A leucine at the end of a helix sits in the middle of this site, with nonpolar side chains on one flank and acidic ones on the other. It belongs to our target, an Ascaridoidea protein identified by orthology as vacuolar protein sorting-associated protein 8 homolog. Every structure and binding outcome here is a computed prediction, with nothing measured.

Here is the target, possibly a single domain: MGCNKVHSETSRVSEYLQNLILEGNLNQFEASVVRIPIDRQDIHYVMTTCRANRLHDGIIYVYNKALSDYLSPLEEMFENLSGFVDGEVLSDCEIAQGNKLLLYLQCCLAGRAYPFGSLPDDLVDKIPLQTYRCLI

Here is the starting nanobody: QVQLQESGGGLVQAGGSLRLSCAASGSISSINYMGWYRQAPGKLRELVAAINKYENTKYADSVKGRFTISRDNAKNTVYLQMNSLKAEDTAVYYCNAIELTTGGLSEYWGQGTQVTVSS

The two are predicted to dock like this:
Amino acid sequence: MGCNKVHSETSRVSEYLQNLILEGNLNQFEASVVRIPIDRQDIHYVMTTCRANRLHDGIIYVYNKALSDYLSPLEEMFENLSGFVDGEVLSDCEIAQGNKLLLYLQCCLAGRAYPFGSLPDDLVDKIPLQTYRCLI
Amino acid sequence: QVQLQESGGGLVQAGGSLRLSCAASGSISSINYMGWYRQAPGKLRELVAAINKYENTKYADSVKGRFTISRDNAKNTVYLQMNSLKAEDTAVYYCNAIELTTGGLSEYWGQGTQVTVSS
């Protein structure tokens, strides 16, 4: 009953996002996801699509904004990078993944939103502590 | 299939308190996020409070300082302590849960529990 009244705005956003996928425009899809307020998005569709297409900024956005979860994206990025062989030449893709992890980690430790901006006031102190304990 | 069972709603005088509970049961793999929304007649549903598995919380501005959300992770149960209740808090309160799956997420809703605050 209660949540269906905002469905039409979510439906228009979902249709727009679906059309970007049909056009093969993954860059604009991800850029739109991270700019549209999370409460207007179908987070099931967005998360499923971002995971299927390896759209890491979209995945981080859903975790952070929809779930207030700042550690799961960090753990996933660590797991993705743990498969890289030390001392070997890294591909451009692997370097980009490593740089994204470092920036994300810097934001979490500094109490800032990824990739920029402010965390909610009640999380500014919590997220750095949670992140520090995850690293130990 | 996850089922959500709300309890603790009812009639209370203004200034009073209620404690809502919501327990998740059924085929549960991983519930990350649980919370409460409310809807008064003729109004849009709004978030009241939510908590995730790391105990990070959200609150609507209208309830900050009066309502407290907490979670028992072992029981997949969330509690909403509602203090200093006002007539404007009268609404049906719905429990919401988000389960993380391998490829995405699933969202679940309870049937709702009525909270009525008399003046």

Substitutions are always in the nanobody, and the residues they contact are the target's.

We begin with asparagine 52 to glutamate in CDR2 and isoleucine 98 to valine in CDR3. The asparagine hydrogen-bonds to the backbone of Leu67 and Ser68, and the isoleucine rests against Leu67. The predicted effect on binding, judged against the start, is a large reduction. No reliable pose emerges, perhaps because glutamate cannot donate hydrogen bonds as the amide can.

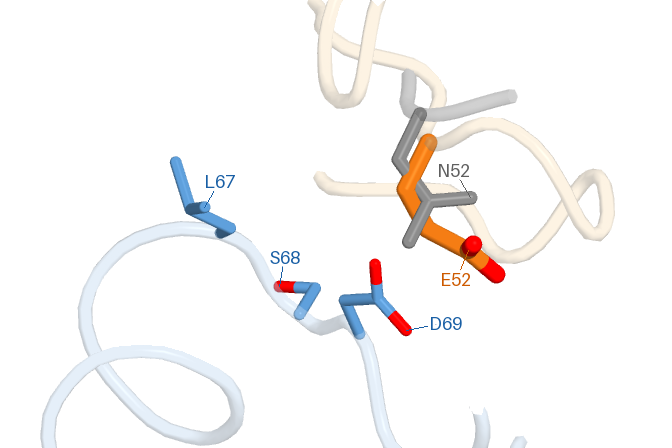
Asparagine 52 to glutamate beside Leu67 and Ser68, with the old side chain gray, the new orange and target residues blue. Here and below, any dashes link polar atoms that lie close in one sampled model; the text counts only contacts that most of the models share.

Next come tyrosine 54 to arginine, asparagine 56 to serine, isoleucine 98 to proline and glycine 103 to proline. In CDR2, the tyrosine lies against Asp69 and Leu71 and hydrogen-bonds to Ser72, while the asparagine links Ser68, Leu123 and Gln130. Against the running best, predicted binding is worse. The nanobody sits differently: arginine pairs with Glu75, serine only grazes Leu67, and the proline at 98 meets His44, Met47 and Thr48. The salt bridge apparently cannot offset what is lost.

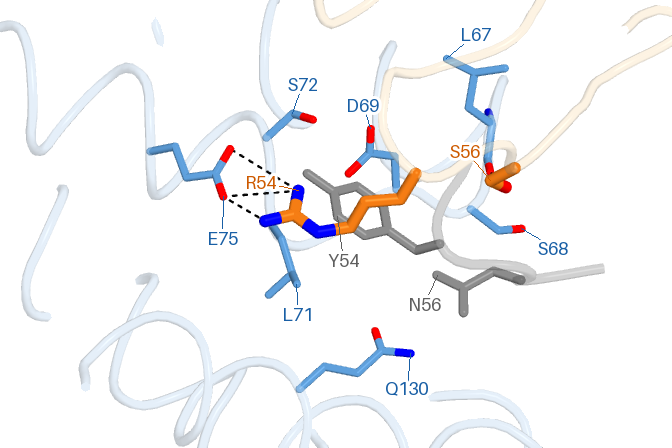
Tyrosine 54 to arginine and asparagine 56 to serine, near the target's Leu71 and Glu75.

Now take tyrosine 54 to lysine with leucine 100 to valine, shortening a CDR3 residue that touches Tyr63 and Leu67. I'd call this a heavy loser for predicted binding. The placement is uncertain, and I suspect lost nonpolar surface.

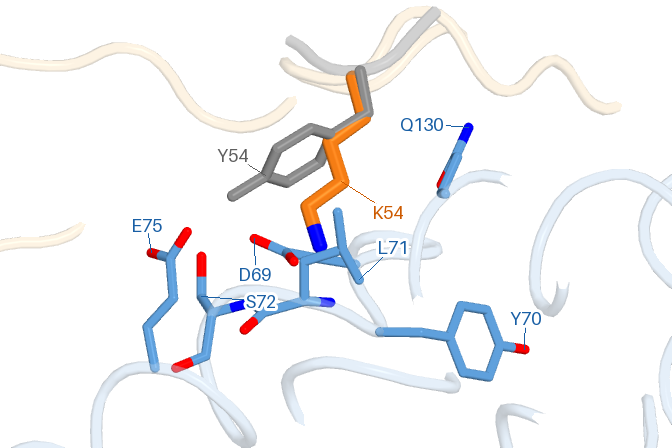
Tyrosine 54 to lysine, overlaid on the earlier pose near the target's Asp69 and Leu71.

Consider asparagine 32 to tyrosine, asparagine 56 to tryptophan and leucine 105 to threonine. Position 32, in CDR1, hydrogen-bonds to Asp69, and the CDR3 leucine nestles against Ile43, His44 and Met47. Relative to the running best, modelled binding deteriorates sharply. No dependable complex forms, possibly because large rings crowd places where small amides fit.

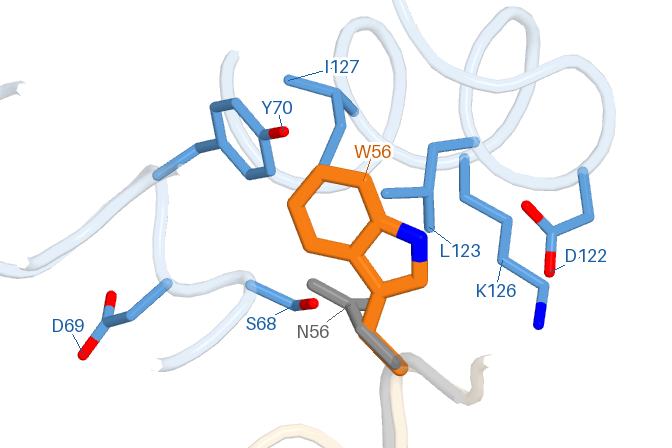
Asparagine 56 to tryptophan, overlaid on the earlier pose near the target's Ser68 and Leu123.

Another candidate combines asparagine 56 to isoleucine, leucine 100 to phenylalanine, threonine 102 to glutamate and leucine 105 to serine. Both leucines make nonpolar contacts, whereas the threonine just brushes Arg51. The computed effect is a large reduction in binding. With four substitutions and no settled pose, I cannot assign blame.

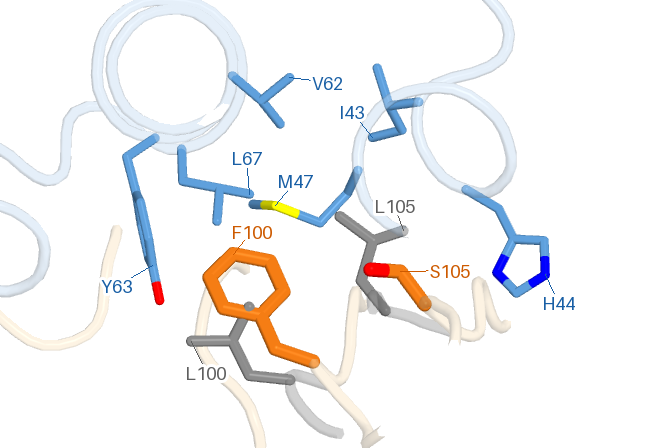
Leucine 100 to phenylalanine and leucine 105 to serine, overlaid on the earlier pose near the target's Met47 and Tyr63.

Within CDR3, we try threonine 102 to arginine, glycine 103 to threonine and glycine 104 to threonine. All three originals merely skim the surface around Arg51. Predicted binding is judged better, and all three substitutions carry forward. The arginine forms salt bridges with Glu76 and Glu79 and a hydrogen bond with Asn80, while the loop's backbone bonds to Arg51. Reaching the acidic patch plausibly outweighs repulsion from Arg51, though the threonines may contribute.

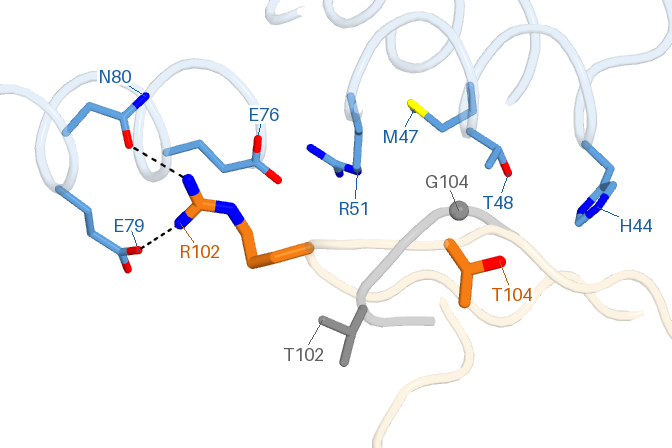
Threonine 102 to arginine and glycine 104 to threonine, with the target's Arg51, Glu76 and Glu79.

Then come lysine 58 to valine and leucine 100 to isoleucine. The CDR2 lysine hydrogen-bonds to the backbone of Lys65 and Ala66, and the leucine now touches Met47 and Tyr63. I'd call this a predicted winner, and it becomes the running best. Isoleucine adds Leu67 to those contacts, while valine has no lasting partner. Better nonpolar fit may compensate for hydrogen bonds lost at nanobody positions 32, 58 and 102, but neither substitution is tested alone.

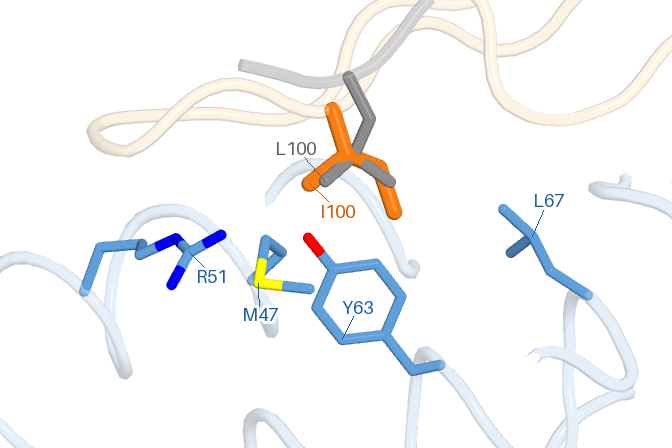
Leucine 100 to isoleucine, among the target's Met47, Tyr63 and Leu67.

We turn to tyrosine 33 to lysine, tyrosine 54 to arginine, isoleucine 98 to glutamate and leucine 105 to isoleucine. Positions 33, in CDR1, and 98 both lean on Leu67. Expected binding deteriorates greatly, and the pose is unresolved. Surrounding a leucine with two new charges could be costly.

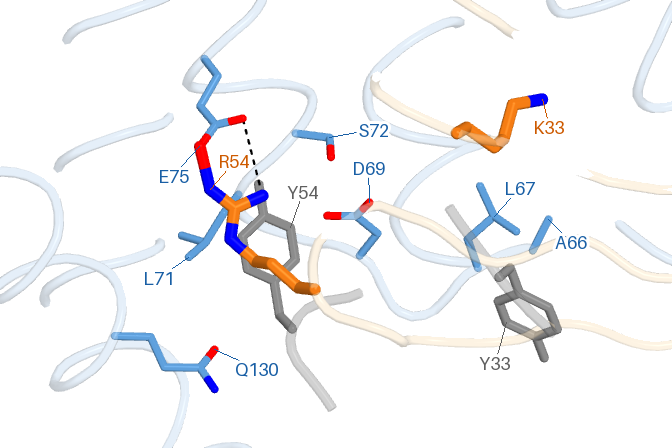
Tyrosine 54 to arginine and tyrosine 33 to lysine, near the target's Leu67 and Glu75.

What about isoleucine 98 to leucine, beside Leu67, with leucine 105 to glycine, beside Ile43, His44 and Met47? The predicted effect is a steep reduction in binding, without a trustworthy pose. Glycine removes the side chain entirely, probably leaving that patch uncovered.

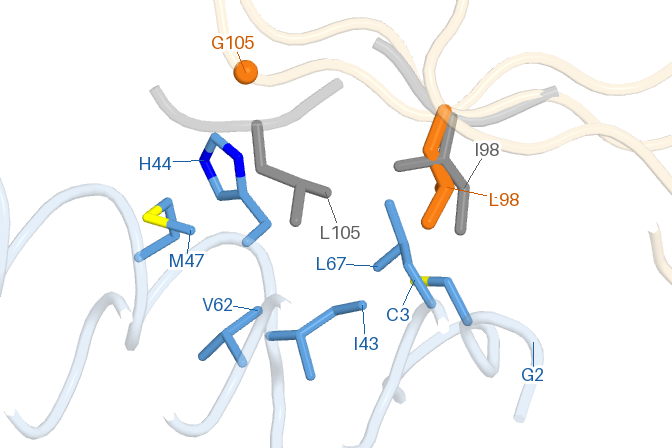
Leucine 105 to glycine and isoleucine 98 to leucine, overlaid on the earlier pose near the target's Ile43 and Leu67.

Next are tyrosine 33 to lysine, tyrosine 54 to aspartate and isoleucine 100 to arginine. Positions 33 and 100 share Leu67, and 54 lies against Asp69. Modelled binding is judged far worse. The pose shifts, with lysine bonding to the Ala66 backbone and arginine to Tyr63 and Ser72. However, aspartate sits near Asp69 and arginine near Arg51, so repulsion is a likely cause.

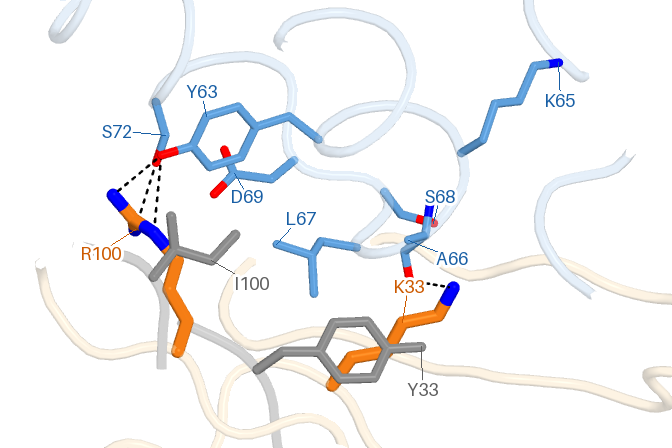
Isoleucine 100 to arginine and tyrosine 33 to lysine, with the target's Tyr63, Ala66 and Ser72.

Take tyrosine 33 to asparagine, tyrosine 54 to valine and arginine 102 to asparagine. The originals touch Leu67, Leu71 and Glu79, respectively. I'd call this a predicted loser by a wide margin. No clear arrangement appears, perhaps because two rings and a salt bridge go at once.

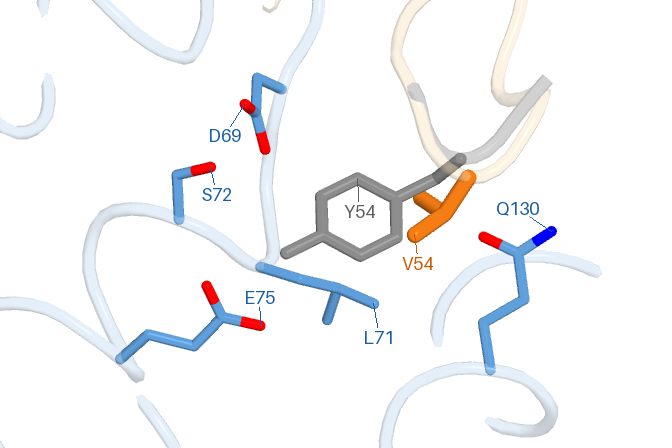
Tyrosine 54 to valine, beside the target's Leu71 and Ser72.

This candidate pairs arginine 102 to aspartate with glutamate 107 to methionine. The arginine engages Glu76, Glu79 and Asn80, while the glutamate has no regular partner. Computed binding deteriorates severely. The pose is undetermined, but I would expect the acidic patch to repel aspartate.

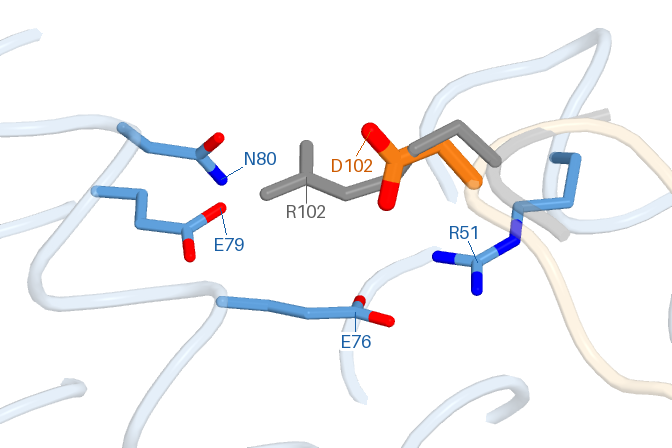
Arginine 102 to aspartate, overlaid on the earlier pose near the target's Glu76 and Glu79.

Now we have tyrosine 33 to histidine, threonine 57 to serine, isoleucine 98 to proline and threonine 104 to valine. Positions 33 and 98 touch Leu67, 57 grazes Asp122, and 104 hydrogen-bonds to Thr48. The effect on predicted binding is a large reduction. There is no reliable complex to inspect, though proline might distort CDR3.

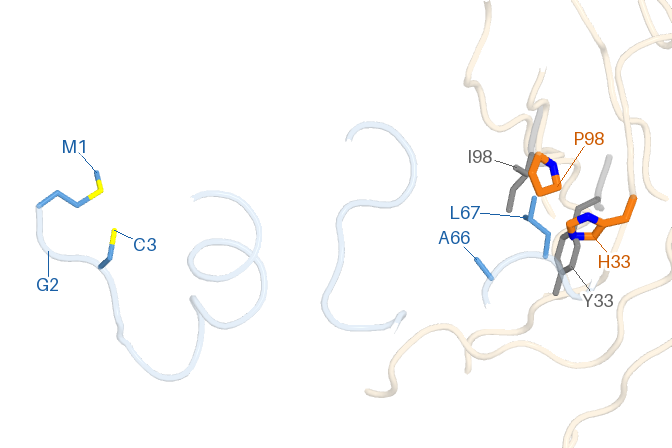
Tyrosine 33 to histidine and isoleucine 98 to proline, near the target's Ala66 and Leu67.

Consider tyrosine 33 to phenylalanine, asparagine 52 to serine, tyrosine 54 to serine and glutamate 107 to aspartate. Position 52 holds the target's backbone, and 54 bonds to Ser72 and Glu75. Predicted binding is judged much worse, with no convincing placement. The serines may be too short to keep those bonds.

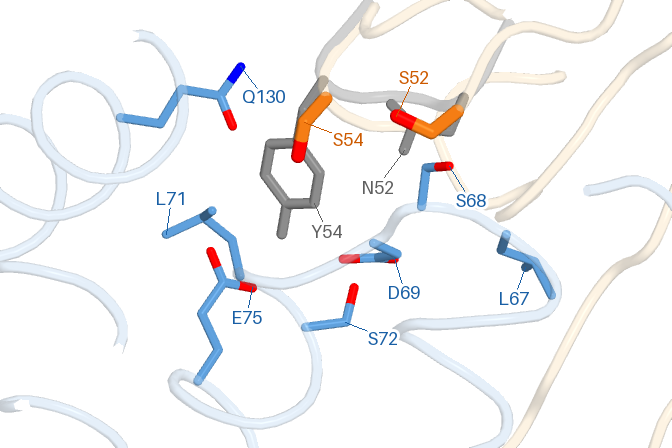
Tyrosine 54 to serine and asparagine 52 to serine, overlaid on the earlier pose near the target's Ser68 and Ser72.

Then come isoleucine 31 to leucine, tyrosine 33 to glutamate, glutamate 99 to leucine and glutamate 107 to glutamine. Only the tyrosine has a consistent partner, Leu67. I'd call this a winner for predicted binding, and all four carry forward. The new glutamate still rests on Leu67, glutamine brushes Ile43, and neither leucine engages steadily. These contacts do not explain the gain.

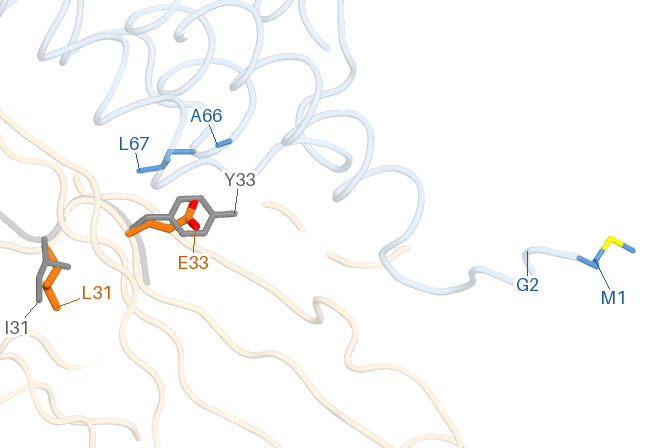
Tyrosine 33 to glutamate and isoleucine 31 to leucine, with the target's Ala66 and Leu67.

Back in CDR3, we try threonine 103 to aspartate, leucine 105 to serine and glutamine 107 to valine. The leucine covers Ile43, His44 and Met47, while the others touch the target only lightly. Modelled binding deteriorates sharply and the pose becomes unreliable, plausibly because small, polar serine cannot cover that surface.

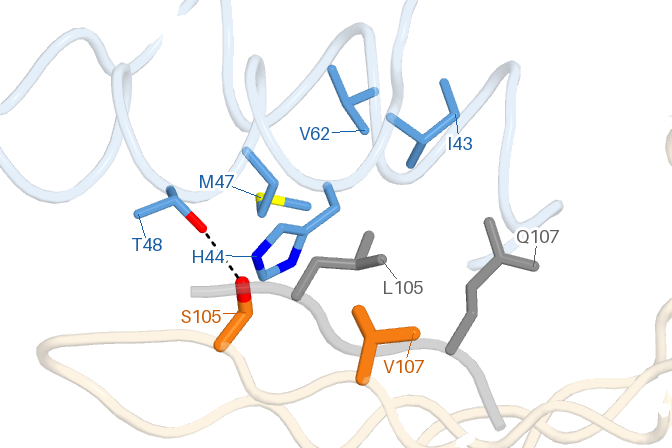
Leucine 105 to serine and glutamine 107 to valine, near the target's Ile43 and Met47.

Another candidate brings tyrosine 54 to leucine, arginine 102 to glutamate and leucine 105 to arginine. The originals contact Ser72, Glu79 and Met47, respectively. The predicted effect is a large reduction in binding, with no credible pose. Acid facing acid and charge facing nonpolar surface are both likely penalties.

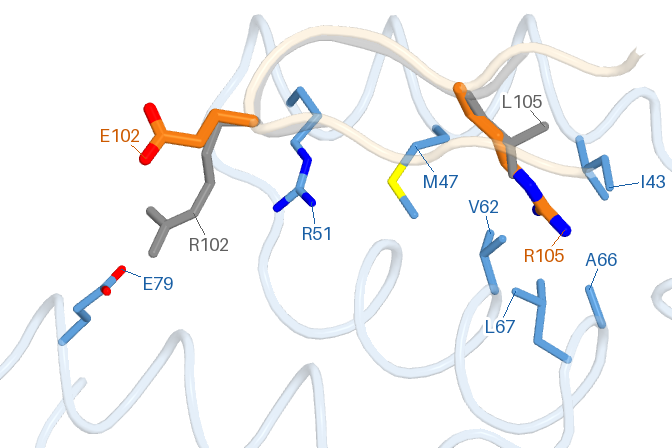
Leucine 105 to arginine and arginine 102 to glutamate, overlaid on the earlier pose near the target's Met47 and Glu79.

The best nanobody overall carries Leu31, Glu33, Val58, Leu99, Ile100, Arg102, Thr103, Thr104 and Gln107. Its interface is confidently modelled, and its predicted binding is far better than the start's.

Its sequence is: QVQLQESGGGLVQAGGSLRLSCAASGSISSLNEMGWYRQAPGKLRELVAAINKYENTVYADSVKGRFTISRDNAKNTVYLQMNSLKAEDTAVYYCNAILITRTTLSQYWGQGTQVTVSS

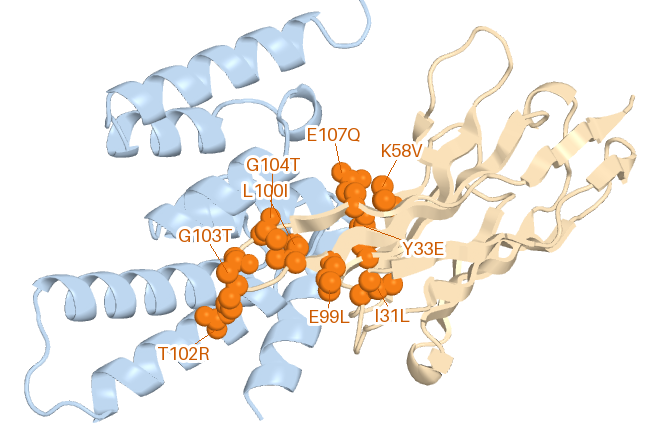
The final complex, with the target pale blue, the nanobody pale orange and side chains that differ from the start as orange spheres.

So what does this target want? The predictions favor aliphatic side chains over its nonpolar surface: the nanobody's Ile98 and Ile100 on the target's Leu67, and the nanobody's Leu105 against Ile43, His44 and Met47. In CDR2, they favor asparagines at 52 and 56 to hydrogen-bond with the target's backbone, and a tyrosine at 54 that both packs and bonds. At 102, they favor arginine reaching toward the target's Glu76 and Glu79.

They argue against acids at 54 or 102, positive charge at 100, proline at 98, and small or polar residues at 105. Because every candidate changes several positions together, each of these preferences remains an inference.